Designing a minibinder for S-adenosylmethionine decarboxylase

The target is S-adenosylmethionine decarboxylase proenzyme from Chloroflexota: MNQLEPLGILILKSLGTQILLDLENCNSDILDDIDLIKTILKEAASLSGATIIGETFHKFQPVGVTGVVSIAESHICIHTWPEYSYASVDIFSCGDDFNLETASQIIGERLESTDSFSRVIERGLRDGQSNEDSNK

The starting binder has 68 residues: RVFTQEELELLHELSLEKIQEAESDEEAQAYMRLHAIVNIGLLFDEEYDSDELNEAYDDFMDFLAANS

The two are predicted to dock like this:
């Protein structure tokens, strides 16, 4: 398994990278504006090199917005809590051509966050056996 | 109940998939709520236990059972 490339065993230790972005001190009016949130996420995706293939946005109770922008096998998802001036952003990329750091920076700037934290999680480290014929 | 990191990662991926497949607004909201709380749990890099997570998980499983 170390370098046994004869069969595509060679490598596949990680199938995707997830960035969890914790944005504090955001502009609460923006956080509760579903149309603006949608615009911000779509801009972040496009300016980061992605082609958007789908989107789902919804108002969350008691207030707040949840939305997902889909990009091939990747996504940008946001959940907002205007009452705390807080947003949680999840950016997942699965072997793609879209810049996760750029997307994170754009979103943080457009929400006017002044205090943020991020964590990177490698996903699918054991799941590197995606057989080509399984799921289509 | 207490959720491990591995369980949160699984719920994250499954809930996102179900959000995109949802056929009603109520269904989508349940899936989105679980996904949001799971994201918070993943930030802690440890086991995560909260009443909100457990409630969202139960609602999520109820919708999965009703739509399977």
């Amino acid at each position: 398994m170390n370098q046994l490339e004869p069969l595509g065993i060679l490598i596949l230790k990680s199938l995707g990278t997830q960035i969890l972005l914790d944005l504090e001190n955001c502009n609460s009016d923006i956080l509760d504006d579903i149309d603006l949130i949608k615009t911000i996420l779509k801009e972040a995706a496009s300016l980061s090199g992605a082609t958007i293939i789908g989107e789902t946005f919804h108002k969350f109770q008691p207030v707040g917005v949840t939305g997902v922008v889909s990009i091939a096998e990747s996504h940008i998802c946001i959940h907002t809590w205007p009452e705390y001036s807080y947003a949680s952003v999840d950016i997942f990329s699965c072997g793609d051509d879209f810049n996760l750091e750029t997307a994170s920076q754009i979103i943080g700037e457009r929400l006017e966050s002044t205090d943020s934290f991020s964590r990177v999680i490698e996903r699918g480290l054991r799941d590197g056996q995606s057989n080509e014929d399984s799921n289509k | 109940r207490v959720f491990t990191q591995e369980e949160l990662e699984l719920l994250h991926e499954l809930s996102l998939e179900k959000i995109q497949e949802a056929e009603s607004d109520e269904e989508a909201q349940a899936y989105m709520r679980l996904h949001a709380i799971v994201n918070i749990g993943l930030l802690f890099d440890e086991e995560y236990d909260s009443d909100e997570l457990n409630e969202a998980y139960d609602d999520f499983m109820d919708f999965l059972a009703a739509n399977s």

The binder lays two helices across a sheet of target strands. That surface offers nonpolar and aromatic side chains (L20, V68, W81 and, on a loop, F60), histidines (H58, H75, H79), acids (D22, D90) and arginines (R119, R123). Every statement about binding is a prediction from a modelled interface, with neither structures nor outcomes measured. Each step mutates the parent, meaning the best design so far.

In the first helix, binder E13 forms a salt bridge with target R123, and binder L16 rests on target V68 and H75. What follows from E to Q at position 13 with L to Y at position 16? Predicted affinity is lower, and the parent stays. The variant has no reliable placement on the target. Lost charge or crowding by tyrosine could be responsible.

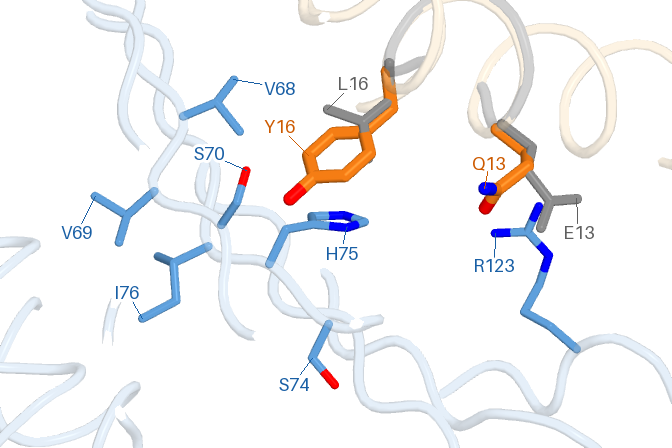
L to Y at 16 and E to Q at 13, laid onto the parent's pose near target V68, H75 and R123, with old side chains gray, new ones orange and target residues blue. Dashes in these pictures mark polar contacts in a single prediction; the description keeps to bonds found in a majority of the models.

What about E to D at position 13 alone, shortening the acid that pairs with target R123? Predicted affinity is higher, and this becomes the parent. D13 keeps the salt bridge and adds hydrogen bonds to target S14, while binder N39 gains one to target D90. The shorter side chain may hold its charge in a better place.

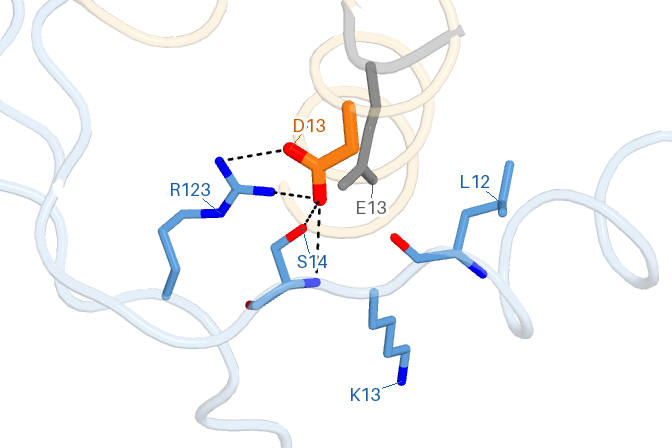
E to D at 13, with target S14 and R123.

Binder H12 hydrogen-bonds to target Q18 and D90. In the second helix, Q29 touches target F60, M32 lies on target H58, F60 and T66, and L43 meets target L20, D22, F117 and R119. What happens with H to Y at position 12, Q to D at 29, M to F at 32 and L to R at 43? Together they give higher predicted affinity, and all are kept.

Y12 hydrogen-bonds to target H75 and D90, D29 bonds to target H58, and F32 extends its packing to target T56 and G67. R43 forms a salt bridge with target D22 and bonds to the target backbone at L21 and V89. A cation beside an acid and a broad ring on the sheet both plausibly help, though no single mutation can take the credit.

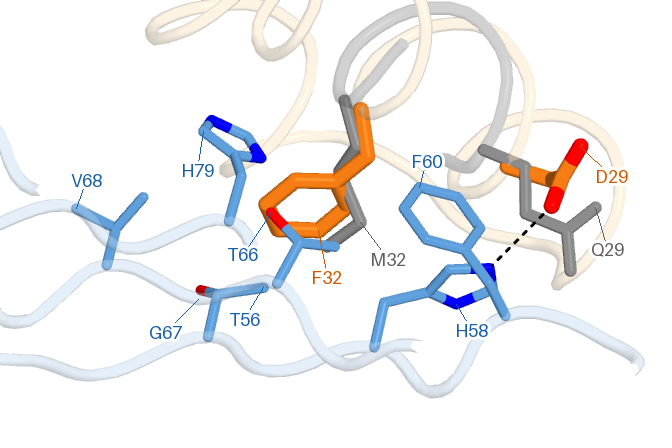
M to F at 32 and Q to D at 29, with target T56, H58, F60 and T66.

Binder Q20 hydrogen-bonds to target S70, and binder A28 sits against target H58. How do Q to F at position 20 and A to K at position 28 fare? Predicted affinity is higher, so both carry forward. F20 trades the hydrogen bond for packing against target T56 and V68, and K28 bonds to target T56 and the F57 backbone. Covering nonpolar surface, reaching new polar partners, or both may explain the gain.

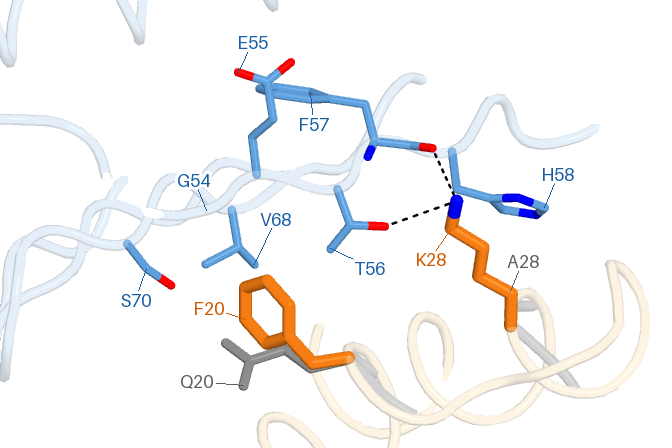
Q to F at 20 and A to K at 28, with target T56, F57, H58 and V68.

Binder L10 and D25 only graze target R126 and H58 respectively, while D13 pairs with target R123 and K28 bonds to target T56 and F57. What comes of L to V at position 10, D to N at 13, D to R at 25 and K to H at 28? Predicted affinity is far lower, and the parent stands. No dependable pose emerges. Giving up the acid and the lysine is a possible cause.

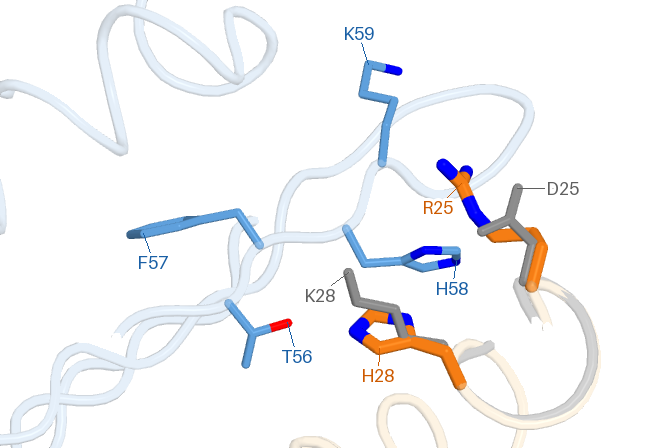
K to H at 28 and D to R at 25, laid onto the parent's pose near target T56, F57 and H58.

Binder I19 brushes target T56, and binder R33 leans on target F60. What do I to L at position 19 and R to P at position 33 do? They leave predicted affinity lower and are dropped. Both contacts persist, so they do not explain the loss. Proline lacks a backbone NH and may strain the second helix.

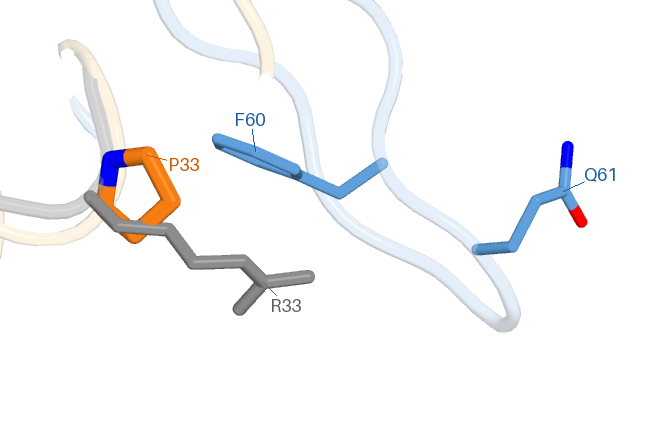
R to P at 33, with target F60 and Q61.

With K28 bonded to target T56 and F57, and R33 against target F60, what of K to N at position 28 plus R to M at position 33? Predicted affinity is lower than the parent's, and neither is kept. M33 still meets target F60, but N28 loses the hydrogen bonds and scarcely reaches target H58. This suggests that lysine's length matters.

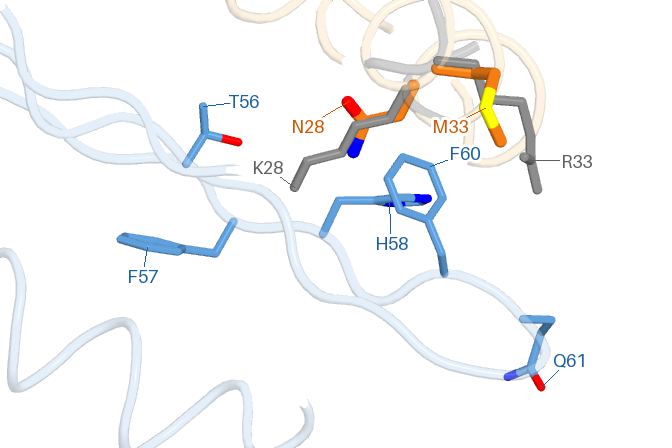
K to N at 28 and R to M at 33, with target T56, F57, H58 and F60.

Binder R43 lies on target L20, pairs with target D22 and bonds to the target backbone. What is the effect of R to Y at position 43? Predicted affinity is much lower, with no trustworthy pose, so arginine stays. Tyrosine presumably cannot replace its positive charge and multiple hydrogen-bond donors.

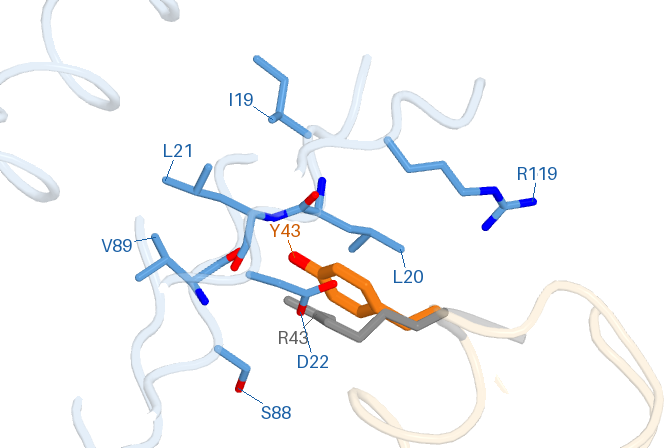
R to Y at 43, laid onto the parent's pose near target L20, L21, D22 and V89.

Binder I40 rests on target W81 and Y86, the backbone of binder L42 bonds to target R119, and binder D13 and R43 hold their salt bridges. What if D to A at position 13, I to V at 40, L to F at 42 and R to Y at 43 come together? The set is discarded with far lower predicted affinity. Its contacts are uncertain, but tyrosine at 43 is costly by itself, so we learn little about the other mutations.

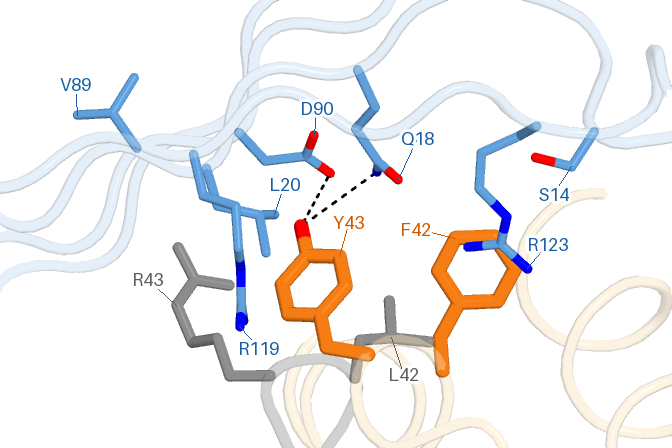
R to Y at 43 and L to F at 42, with target L20, D90 and R119.

Binder F32 covers the patch around target T66, and H35 meets target C77 and H79. R43 pairs with target D22, and D45, in a binder loop, pairs with target R119. Where do F to I at position 32, H to Y at 35, R to E at 43 and D to Q at 45 lead? To far lower predicted affinity, so the parent remains. The binder finds no convincing position. Removing two salt bridges and putting an acid near target D22 probably contribute.

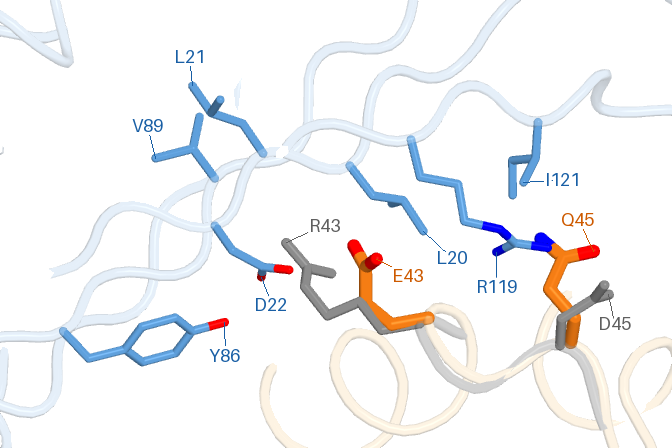
R to E at 43 and D to Q at 45, laid onto the parent's pose near target D22 and R119.

Binder F20 covers target T56 and V68, and binder I40 touches target W81 and Y86. How does F to M at position 20 with I to P at position 40 turn out? Predicted affinity is much lower, and both are rejected. There is no reliable pose to inspect. Proline may distort the helix just before binder R43, though losing the ring could also matter.

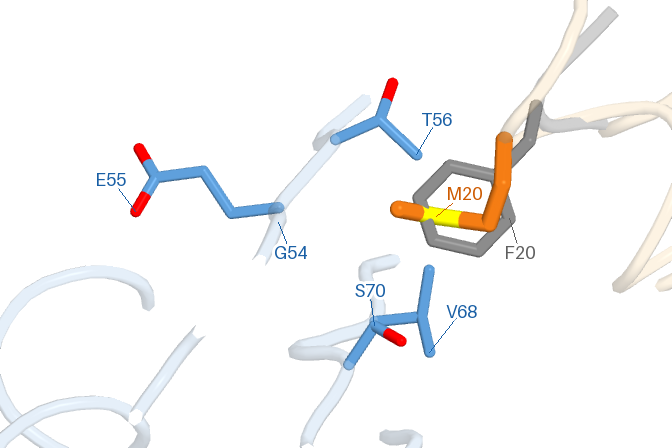
F to M at 20, with target T56, V68 and S70.

Binder Y12 lies against target H75 and D90 and hydrogen-bonds to both. What does R bring, in the single mutation Y to R at position 12? Far lower predicted affinity and no settled pose, so tyrosine is retained. Arginine might seem suited to target D90, but target R123 is also nearby, and a neutral ring may fit this mixed surface better.

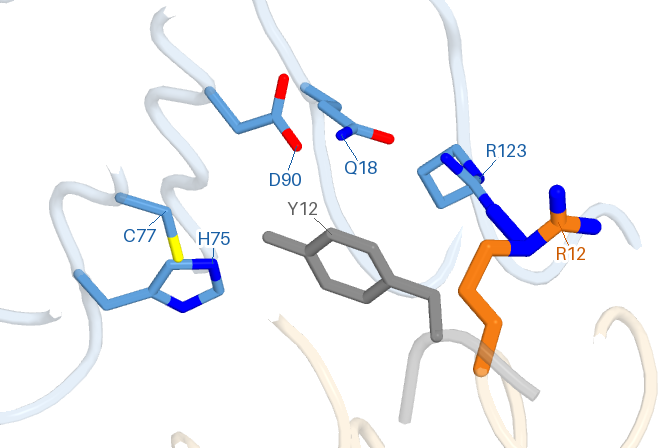
Y to R at 12, with target H75, D90 and R123.

Binder L42 bonds to target R119 through its backbone. What happens on L to T at position 42? Predicted affinity is lower, and leucine stays. T42 loses that bond and only skims target L20 and R119. Threonine is less suited to helices and may shift the backbone, so a side chain can matter even where the backbone makes the contact.

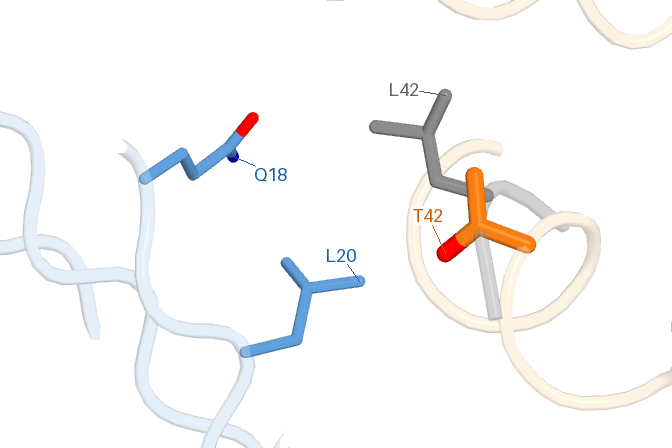
L to T at 42, with target Q18 and L20.

Binder E9 has a salt bridge and a backbone hydrogen bond to target R123, while binder N39 touches target H79 and bonds to target D90. What results from E to R at position 9 and N to S at position 39? Predicted affinity is higher, making this the parent. R9 now puts a like charge near target R123, which does not explain a gain. S39 keeps the bond to target D90, and binder Y12 gains one to target Q18 while losing its packing on target H75. The smaller serine may let its neighbors settle, but neither mutation is tested alone.

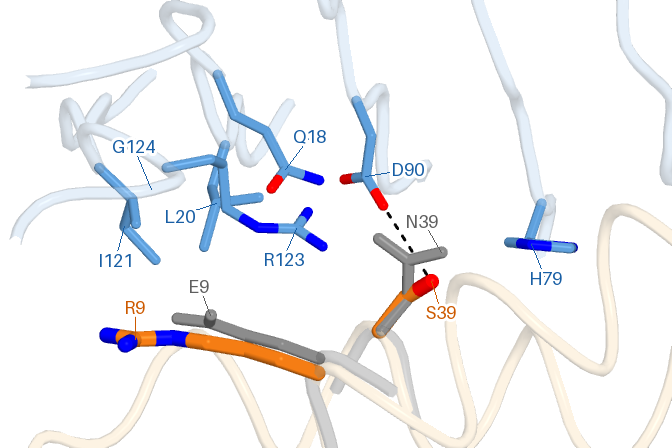
N to S at 39 and E to R at 9, with target Q18, H79, D90 and R123.

Binder L16 sits on target V68 and H75. How does L to I at position 16 compare? Predicted affinity is about the same, and the parent is kept. I16 holds target H75 but loses V68, while binder F20 picks up target G54, perhaps in compensation.

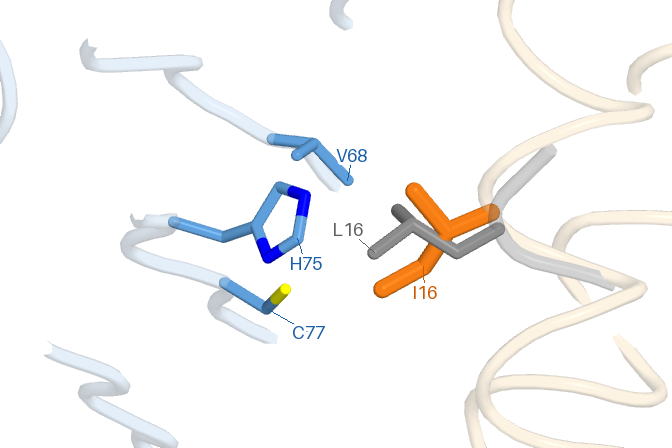
L to I at 16, with target V68, H75 and C77.

Binder F32 spans target T56, H58, F60, T66 and G67, and binder R43 now pairs with both target D22 and D90. What about F to W at position 32 with R to L at position 43? Predicted affinity is far lower, and neither carries forward. No credible pose is found. Leucine cannot form the salt bridges, yet the starting design docks with it, so tryptophan's bulk may share the blame.

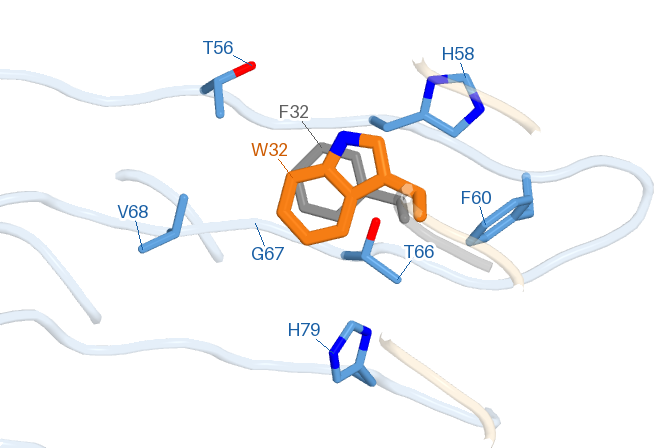
F to W at 32, with target T56, H58, F60 and T66.

Binder Y12 bonds to target Q18 and D90, and binder D29 bonds to target H58 and touches target F60. What follows Y to R at position 12 with D to G at position 29? Predicted affinity is lower, leaving the parent in place. R12 loses the hydrogen bonds and sits near the like charge of target R123. G29 hardly reaches its old partners, and binder K28 and F32 lose some packing. Both mutations may contribute.

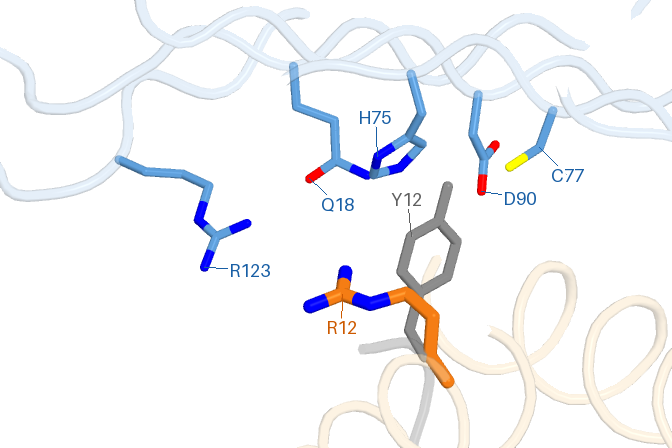
Y to R at 12, with target Q18, D90 and R123.

Binder I37, in the second helix, makes no consistent contact with the target. What does I to Y at position 37 do? Predicted affinity is higher, and the mutation is kept. Y37 reaches target W81, and this added aromatic packing is the likely reason.

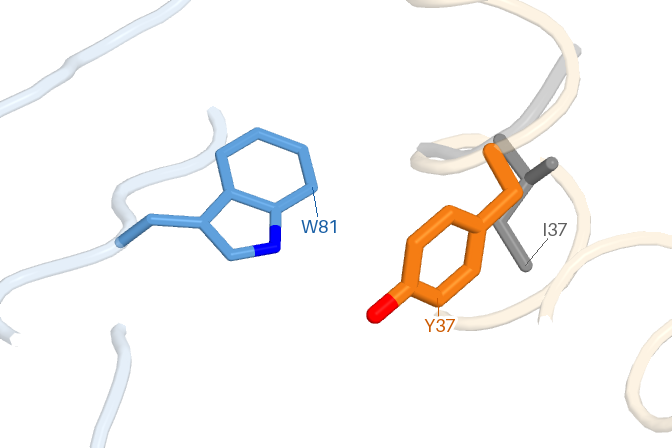
I to Y at 37, with target W81.

That last variant is the best overall, with a confidently modelled interface and far higher predicted affinity than the start: RVFTQEELRLLYDLSLEKIFEAESDEEKDAYFRLHAYVSIGLRFDEEYDSDELNEAYDDFMDFLAANS

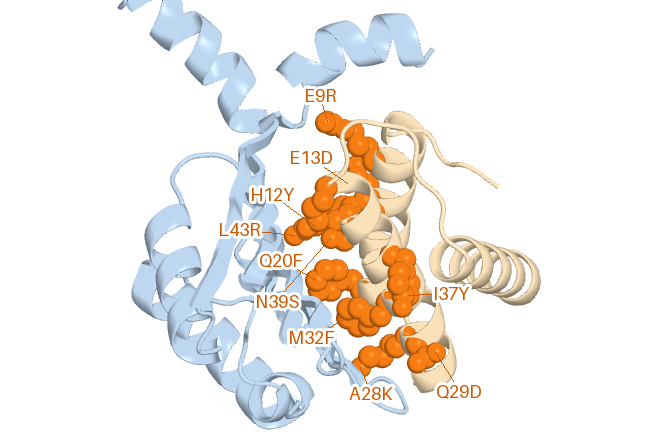
The final complex, with the target pale blue, the binder pale orange and side chains that differ from the start as orange spheres.

So what does this target want? In the binder's first helix, the predictions favor tyrosine at 12 by target Q18 and D90, a short acid at 13 for target R123, and leucine or isoleucine at 16. In the second, they favor tyrosine at 37 on target W81, leucine at 42, and arginine at 43 for target D22 and D90. Single mutations support each of these.

With less certainty, since they arrive in groups, the predictions favor phenylalanines at binder positions 20 and 32 over target T56 and V68, lysine at 28 and aspartate at 29 around target H58, and serine at 39. Binder R9 comes along without evidence of its own benefit. Binder H35, I40 and D45 keep their contacts but are never tested alone.

The predictions argue against arginine at binder position 12, threonine at 42 and tyrosine at 43. The combined steps also suggest avoiding proline in the second helix and keeping the charges at 13, 28 and 43.